# Interface mutations in a nanobody designed against a Sigma-70 family factor

The target was an RNA polymerase sigma factor of the Sigma-70 family from Rikenellaceae, or possibly one domain of it. The site addressed by the binder, a nanobody (VHH), was mostly helical and mixed hydrophobic side chains with polar and basic ones.

Target sequence: MQVSFLWERFKKGDAAAFETLYNNHIDELLRYGSRFTRDTTLIEDCIHDLFVRLYERRDSLNSPNSLKAYLLTSLRREILLNIKRQNVPQKDISQSEFILDIDIEQAIIRSELKQEQLEQVQQVIDSLSDRQREVIFLSFYNGLSNDEISQILGINNQSVRNLLSQGLKRMRSETQLPSLLLITTLSKFI

Starting nanobody: QVQLVETGGGLVQPGGSLKLSCAASGSSSRILAMGWYRQAPGKQRELVATMAEFLPPKSEDSVKGRFTISRDNAKNTVYLQMNSLKPEDTAVYYCNAVFAGPPAEEYWGQGTQVTVSS

Residues are numbered sequentially along each chain, not by an antibody scheme. Nothing was measured in the laboratory: all structures were predicted, and each outcome was judged by how the prediction rated the interface.

In the starting model, CDR1 met target S139, F140, L144 and I183, while CDR2 lay mainly along target L164 to R172. CDR3 reached target Y141, N142 and the helix from L180 to K188, and framework residues Y37 and L47 covered target L180. Each trial mutated the current lead, initially this starting design.

## Trial 1: R30K/L32F

In CDR1, R30 hydrogen-bonded to target S139 and to the backbones of S139 and L144, while L32 rested against target F140. The double mutant scored far below the starting design. F32 reached more of the target, adding S139, I183 and S187, but K30 kept only the bond to S139. Lysine probably could not reproduce arginine's spread of hydrogen bonds, although the bulkier F32 may also have contributed.

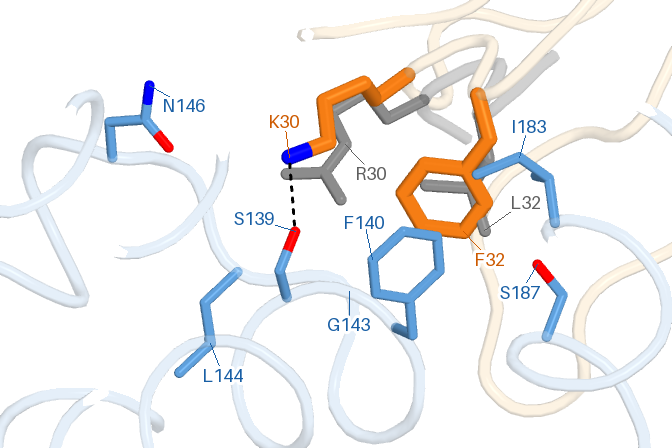
R30K/L32F near target S139, F140 and L144, with old side chains in gray, new ones in orange and target residues in blue. Dashes in these pictures mark polar contacts in a single prediction; the text counts only contacts that most of the models share.

## Trial 2: F54Y/F99Y

F54 in CDR2 lay against target N146, L164, S165 and L168, whereas F99 in CDR3 had no stable contact. The modelled interface improved, and this variant became the current lead. Y54 stayed on both leucines, reached target F140 and hydrogen-bonded to N146. Because Y99 remained out of contact, the new hydroxyl at position 54 was the likelier cause, though it was not tested alone.

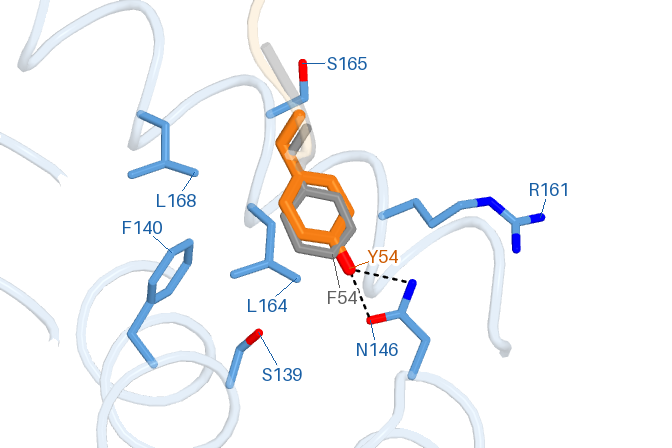
F54Y among target F140, N146, L164 and L168.

## Trial 3: T50K/L55F

Within CDR2, T50 touched target S179 and L180, and L55 touched target L168, K169 and R172. Predicted binding was essentially unchanged, so neither mutation was kept. F55 extended to target F140, S179, L182 and I183, while K50 retained only L180. Binder L32 and A33 lost target I183, and Y37 lost target L180, which may have offset the gains.

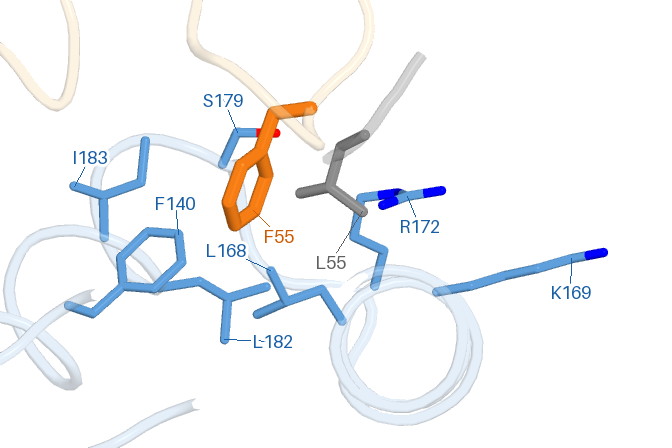
L55F beside target F140, L168, R172 and I183.

## Trial 4: A33G/A100H

A33 in CDR1 contacted target I183, and A100 in CDR3 only grazed target G143. The variant scored level with the current lead and was set aside. H100 hydrogen-bonded to the target F140 backbone, but G33 gave up I183, and binder R30 lost bonds to the backbones of target G143 and L144. One set of interactions appeared to have replaced another.

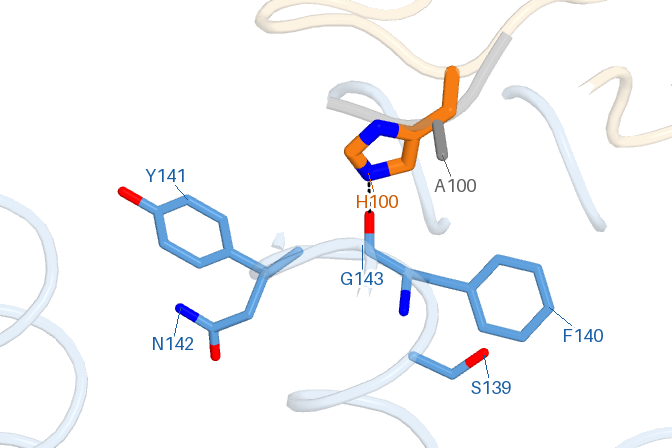
A100H near target F140 and G143.

## Trial 5: Y54F/L55N

Binder Y54 bonded to target N146 and lay on F140, L164 and L168, while its neighbor L55 met target L168, K169 and R172. This pair was predicted to bind much more weakly. N55 hydrogen-bonded to target R172, but the N146 bond and the leucine's packing disappeared, and binder P56 lost its contacts. Removing both a hydroxyl and a hydrophobic side chain probably loosened CDR2.

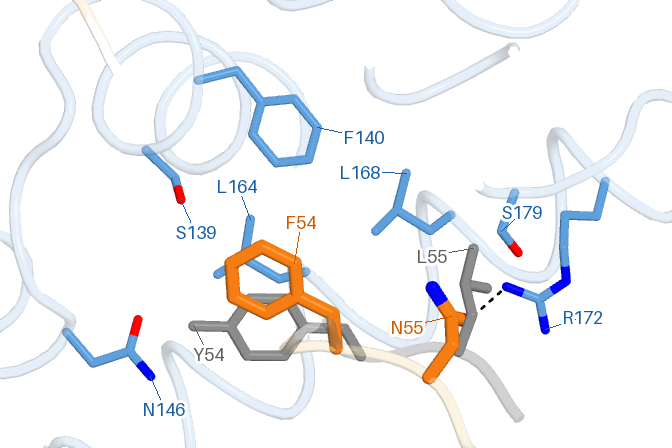
Y54F/L55N with target N146, L164, L168 and R172.

## Trial 6: L32Y/A33F

The CDR1 residues L32 and A33 shared target I183, and L32 also touched target F140. The mutant was a far poorer predicted binder. It could not be placed reliably on the target, so no contacts explained the result. Two adjacent aromatic rings may simply have been too large.

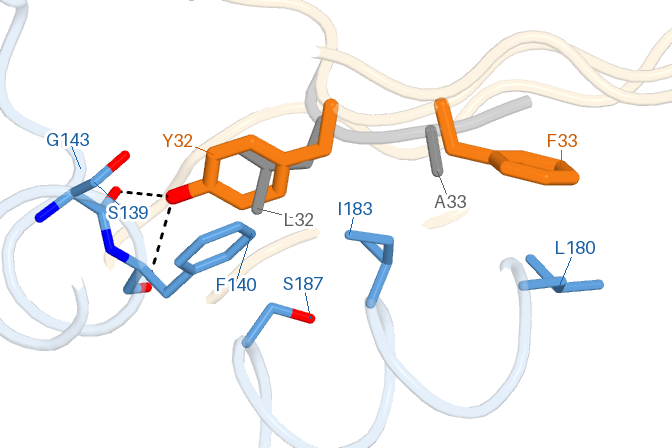
L32Y/A33F shown with target F140, L180 and I183.

## Trial 7: N96S

N96, at the base of CDR3, rested against target L180. Serine was computed to be favorable and was carried forward. S96 made no lasting contact itself, while binder A52 gained one with target I183. A smaller residue may have eased the fit over this hydrophobic patch, but the contacts gave no clear explanation.

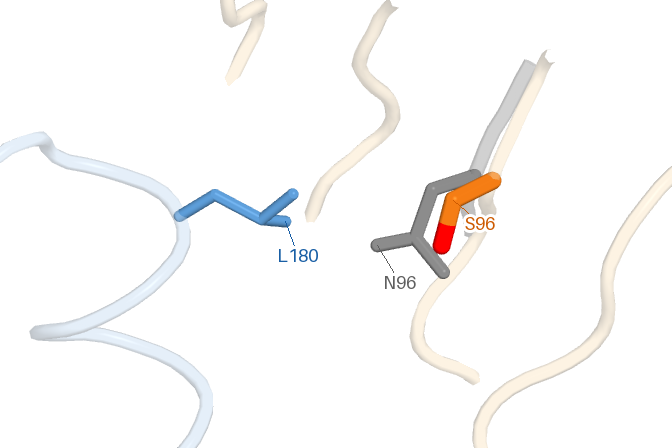
N96S next to target L180.

## Trial 8: G101Q/A104P

In CDR3, G101 brushed target Y141, N142 and G143, and A104 sat against target S187. The modelled interface deteriorated sharply. Q101 found no stable partner, P104 stayed on S187, and several CDR2 contacts shifted. Losing a glycine and adding a proline both restrict the backbone, which may have disfavored the loop's bound shape.

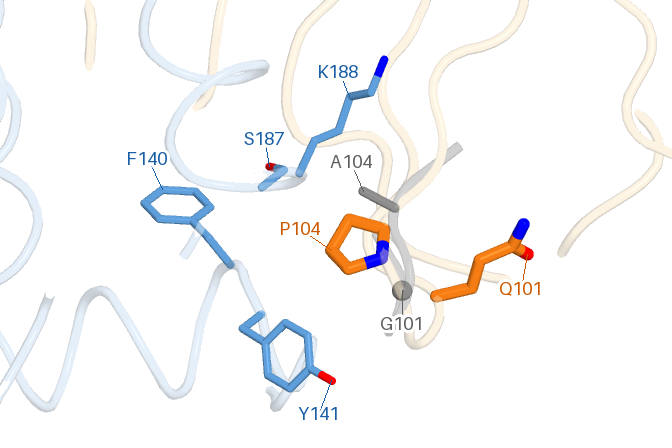
G101Q/A104P near target F140, Y141, S187 and K188.

## Trial 9: Y54D/L55F

Binder Y54 covered target F140, L164, S165 and L168 and bonded to N146, while binder L55 touched target L168, K169 and R172. The variant scored below the current lead. F55 made the same contacts as in trial 3, but D54 kept only target F140 and L168. The likelier liability was aspartate, a short, charged residue on a largely hydrophobic surface.

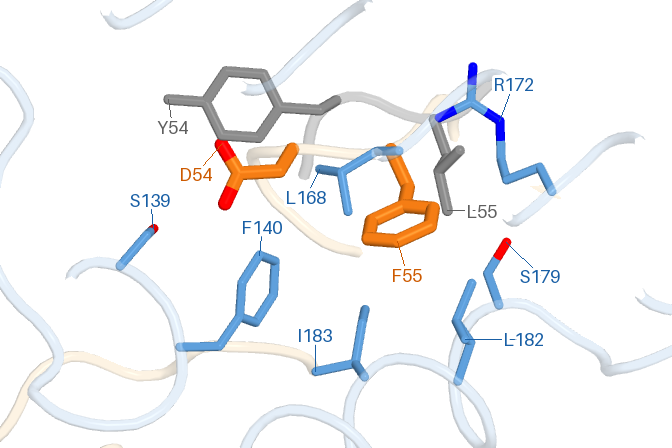
Y54D/L55F among target F140, L168, R172 and I183.

## Trial 10: L32Y

Binder L32, which bridged target F140 and I183, was mutated alone. Tyrosine was computed to be unfavorable. Y32 nevertheless kept both contacts, added target S187 and hydrogen-bonded to the S139 and F140 backbones. These gains did not explain the outcome, although crowding or the cost of burying a hydroxyl could have outweighed them.

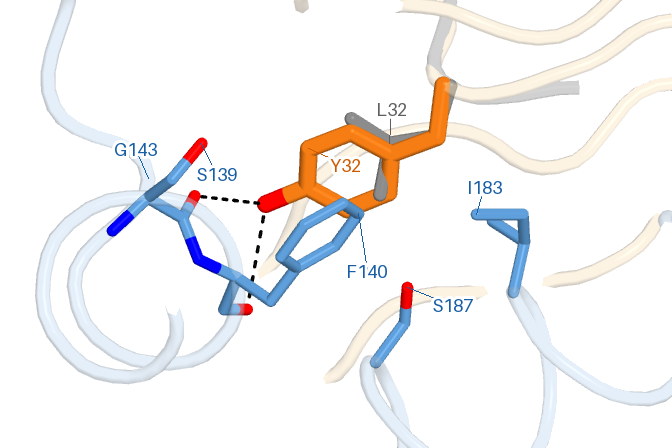
L32Y beside target S139, F140, I183 and S187.

## Trial 11: K58E/A104G

K58 in CDR2 made only glancing contact with target R172, and A104 in CDR3 lay against target S187. The double mutant was predicted to bind more tightly and became the current lead. E58 formed a salt bridge with R172 and hydrogen bonds with target S179, and G104 made a backbone-to-backbone bond with S187. Binder V98 also settled onto target I183 and T184. The charge reversal plausibly turned repulsion into attraction, and glycine may have let CDR3 approach more closely, but their contributions were not separated.

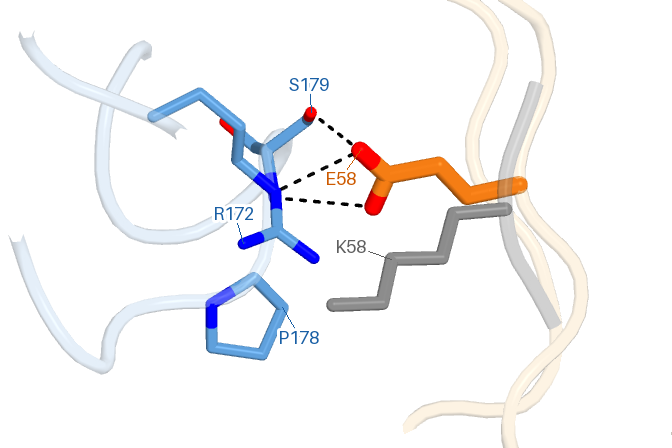
K58E with target R172, P178 and S179.

## Trial 12: L32Y/V98F

L32 in CDR1 touched target F140 and I183, and V98 in CDR3 touched target I183 and T184. Together the mutations scored far below the current lead. Y32 repeated its trial 10 contacts, and F98 added target S187 and K188. However, binder A33, Y37 and L47 lost target I183, L180 and P178, respectively, suggesting that the added bulk lifted neighboring residues off the target.

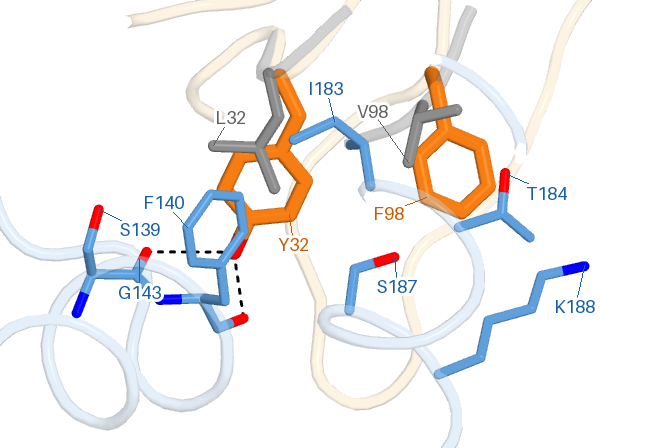
L32Y/V98F near target F140, I183, T184 and S187.

## Trial 13: T50I

T50 in CDR2 lay on target S179 and L180. Isoleucine gave a poorer predicted binder. I50 kept only L180, and framework L47 lost target P178 and L180. Although more hydrophobic, the larger side chain probably disturbed the packing beside it.

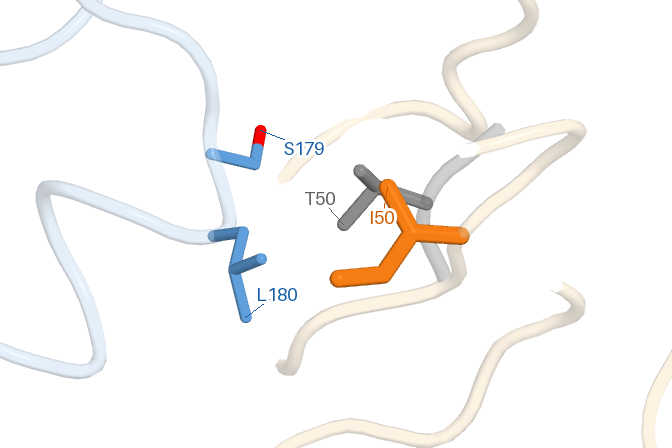
T50I next to target S179 and L180.

## Trial 14: G104N

The backbone of G104 in CDR3 was hydrogen-bonded to that of target S187. With asparagine, the modelled interface deteriorated. N104 bonded to the target F140 backbone instead, and binder P102 lost target Y141. A salt bridge from binder E106 to target K188 did not compensate, suggesting that the loop fitted better with a minimal residue here.

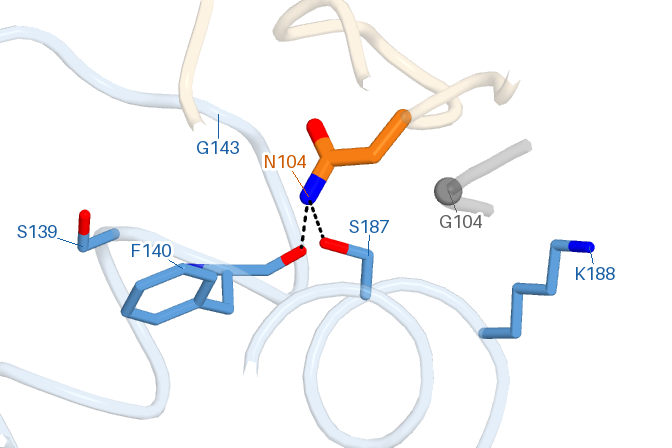
G104N with target F140, S187 and K188.

## Trial 15: E53D/E106Q

E53 in CDR2 scarcely reached target L168, and E106 in CDR3 rested on target T184. The pair was computed to be neutral and was not kept. D53 and Q106 preserved those contacts. Neither glutamate formed a salt bridge with the target in the current lead, which may explain the tolerance.

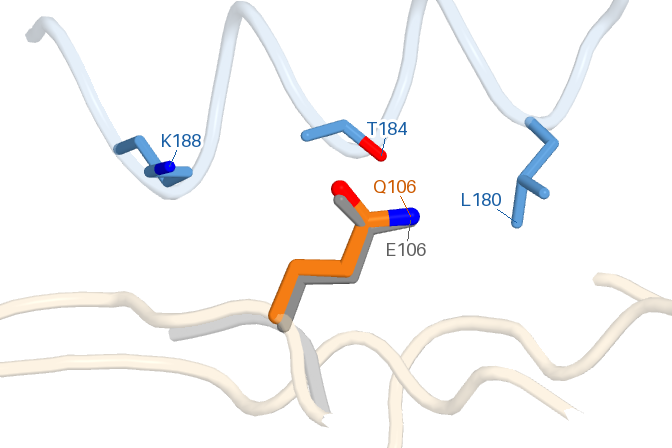
E106Q near target L180, T184 and K188.

## Trial 16: L55P/G104F

L55 in CDR2 contacted target L168, K169 and S179, and G104 in CDR3 bonded to the target S187 backbone. The variant was predicted to bind far more weakly. P55 had no stable contact, and binder Y54 lost target L168. F104 lay on target T184, S187 and K188 but lacked the backbone bond. Both loops appeared disturbed, so neither mutation could be singled out.

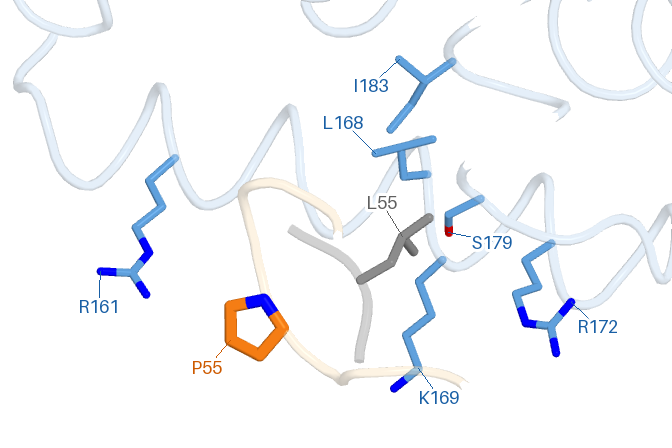
L55P beside target L168, K169, R172 and S179.

## Final design: F54Y/K58E/N96S/F99Y/A104G

The best design came from trial 11 and included the mutations kept in trials 2 and 7. It scored far above the starting nanobody, and its interface was predicted with confidence.

Final sequence: QVQLVETGGGLVQPGGSLKLSCAASGSSSRILAMGWYRQAPGKQRELVATMAEYLPPESEDSVKGRFTISRDNAKNTVYLQMNSLKPEDTAVYYCSAVYAGPPGEEYWGQGTQVTVSS

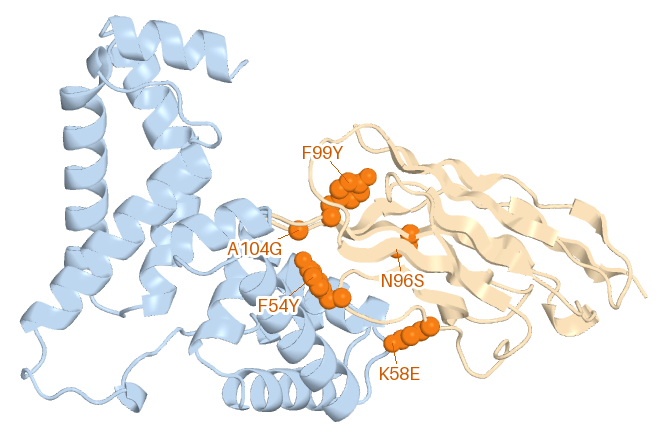
The whole final complex, with the target in pale blue, the binder in pale orange and side chains that differ from the start as orange spheres.

## What this target wants from a binder

The predictions favored modestly sized side chains over the hydrophobic surface of target F140, L180 and I183. Binder L32, A33, T50 and V98 supplied these, supported by framework Y37 and L47, and serine was preferred to asparagine at position 96. Along target L164 to K169, the favored arrangement was a tyrosine at binder position 54, able to hydrogen-bond to target N146, beside a hydrophobic residue at 55.

Around this core, the best model paired binder R30 with the target S139 and L144 backbones, and acidic binder E58 with target R172. Glycines at binder positions 101 and 104 made backbone bonds to target F140 and S187.

The predictions argued against tyrosine at 32, isoleucine at 50 and asparagine at 104, each tested alone. They also disfavored combinations that added aromatic bulk at 32, 33, 98 or 104, replaced R30 or G101, put aspartate at 54 or asparagine at 55, or introduced proline at 55 or 104. Extra contacts at one position were a poor guide to predicted binding, especially when neighboring residues lost theirs.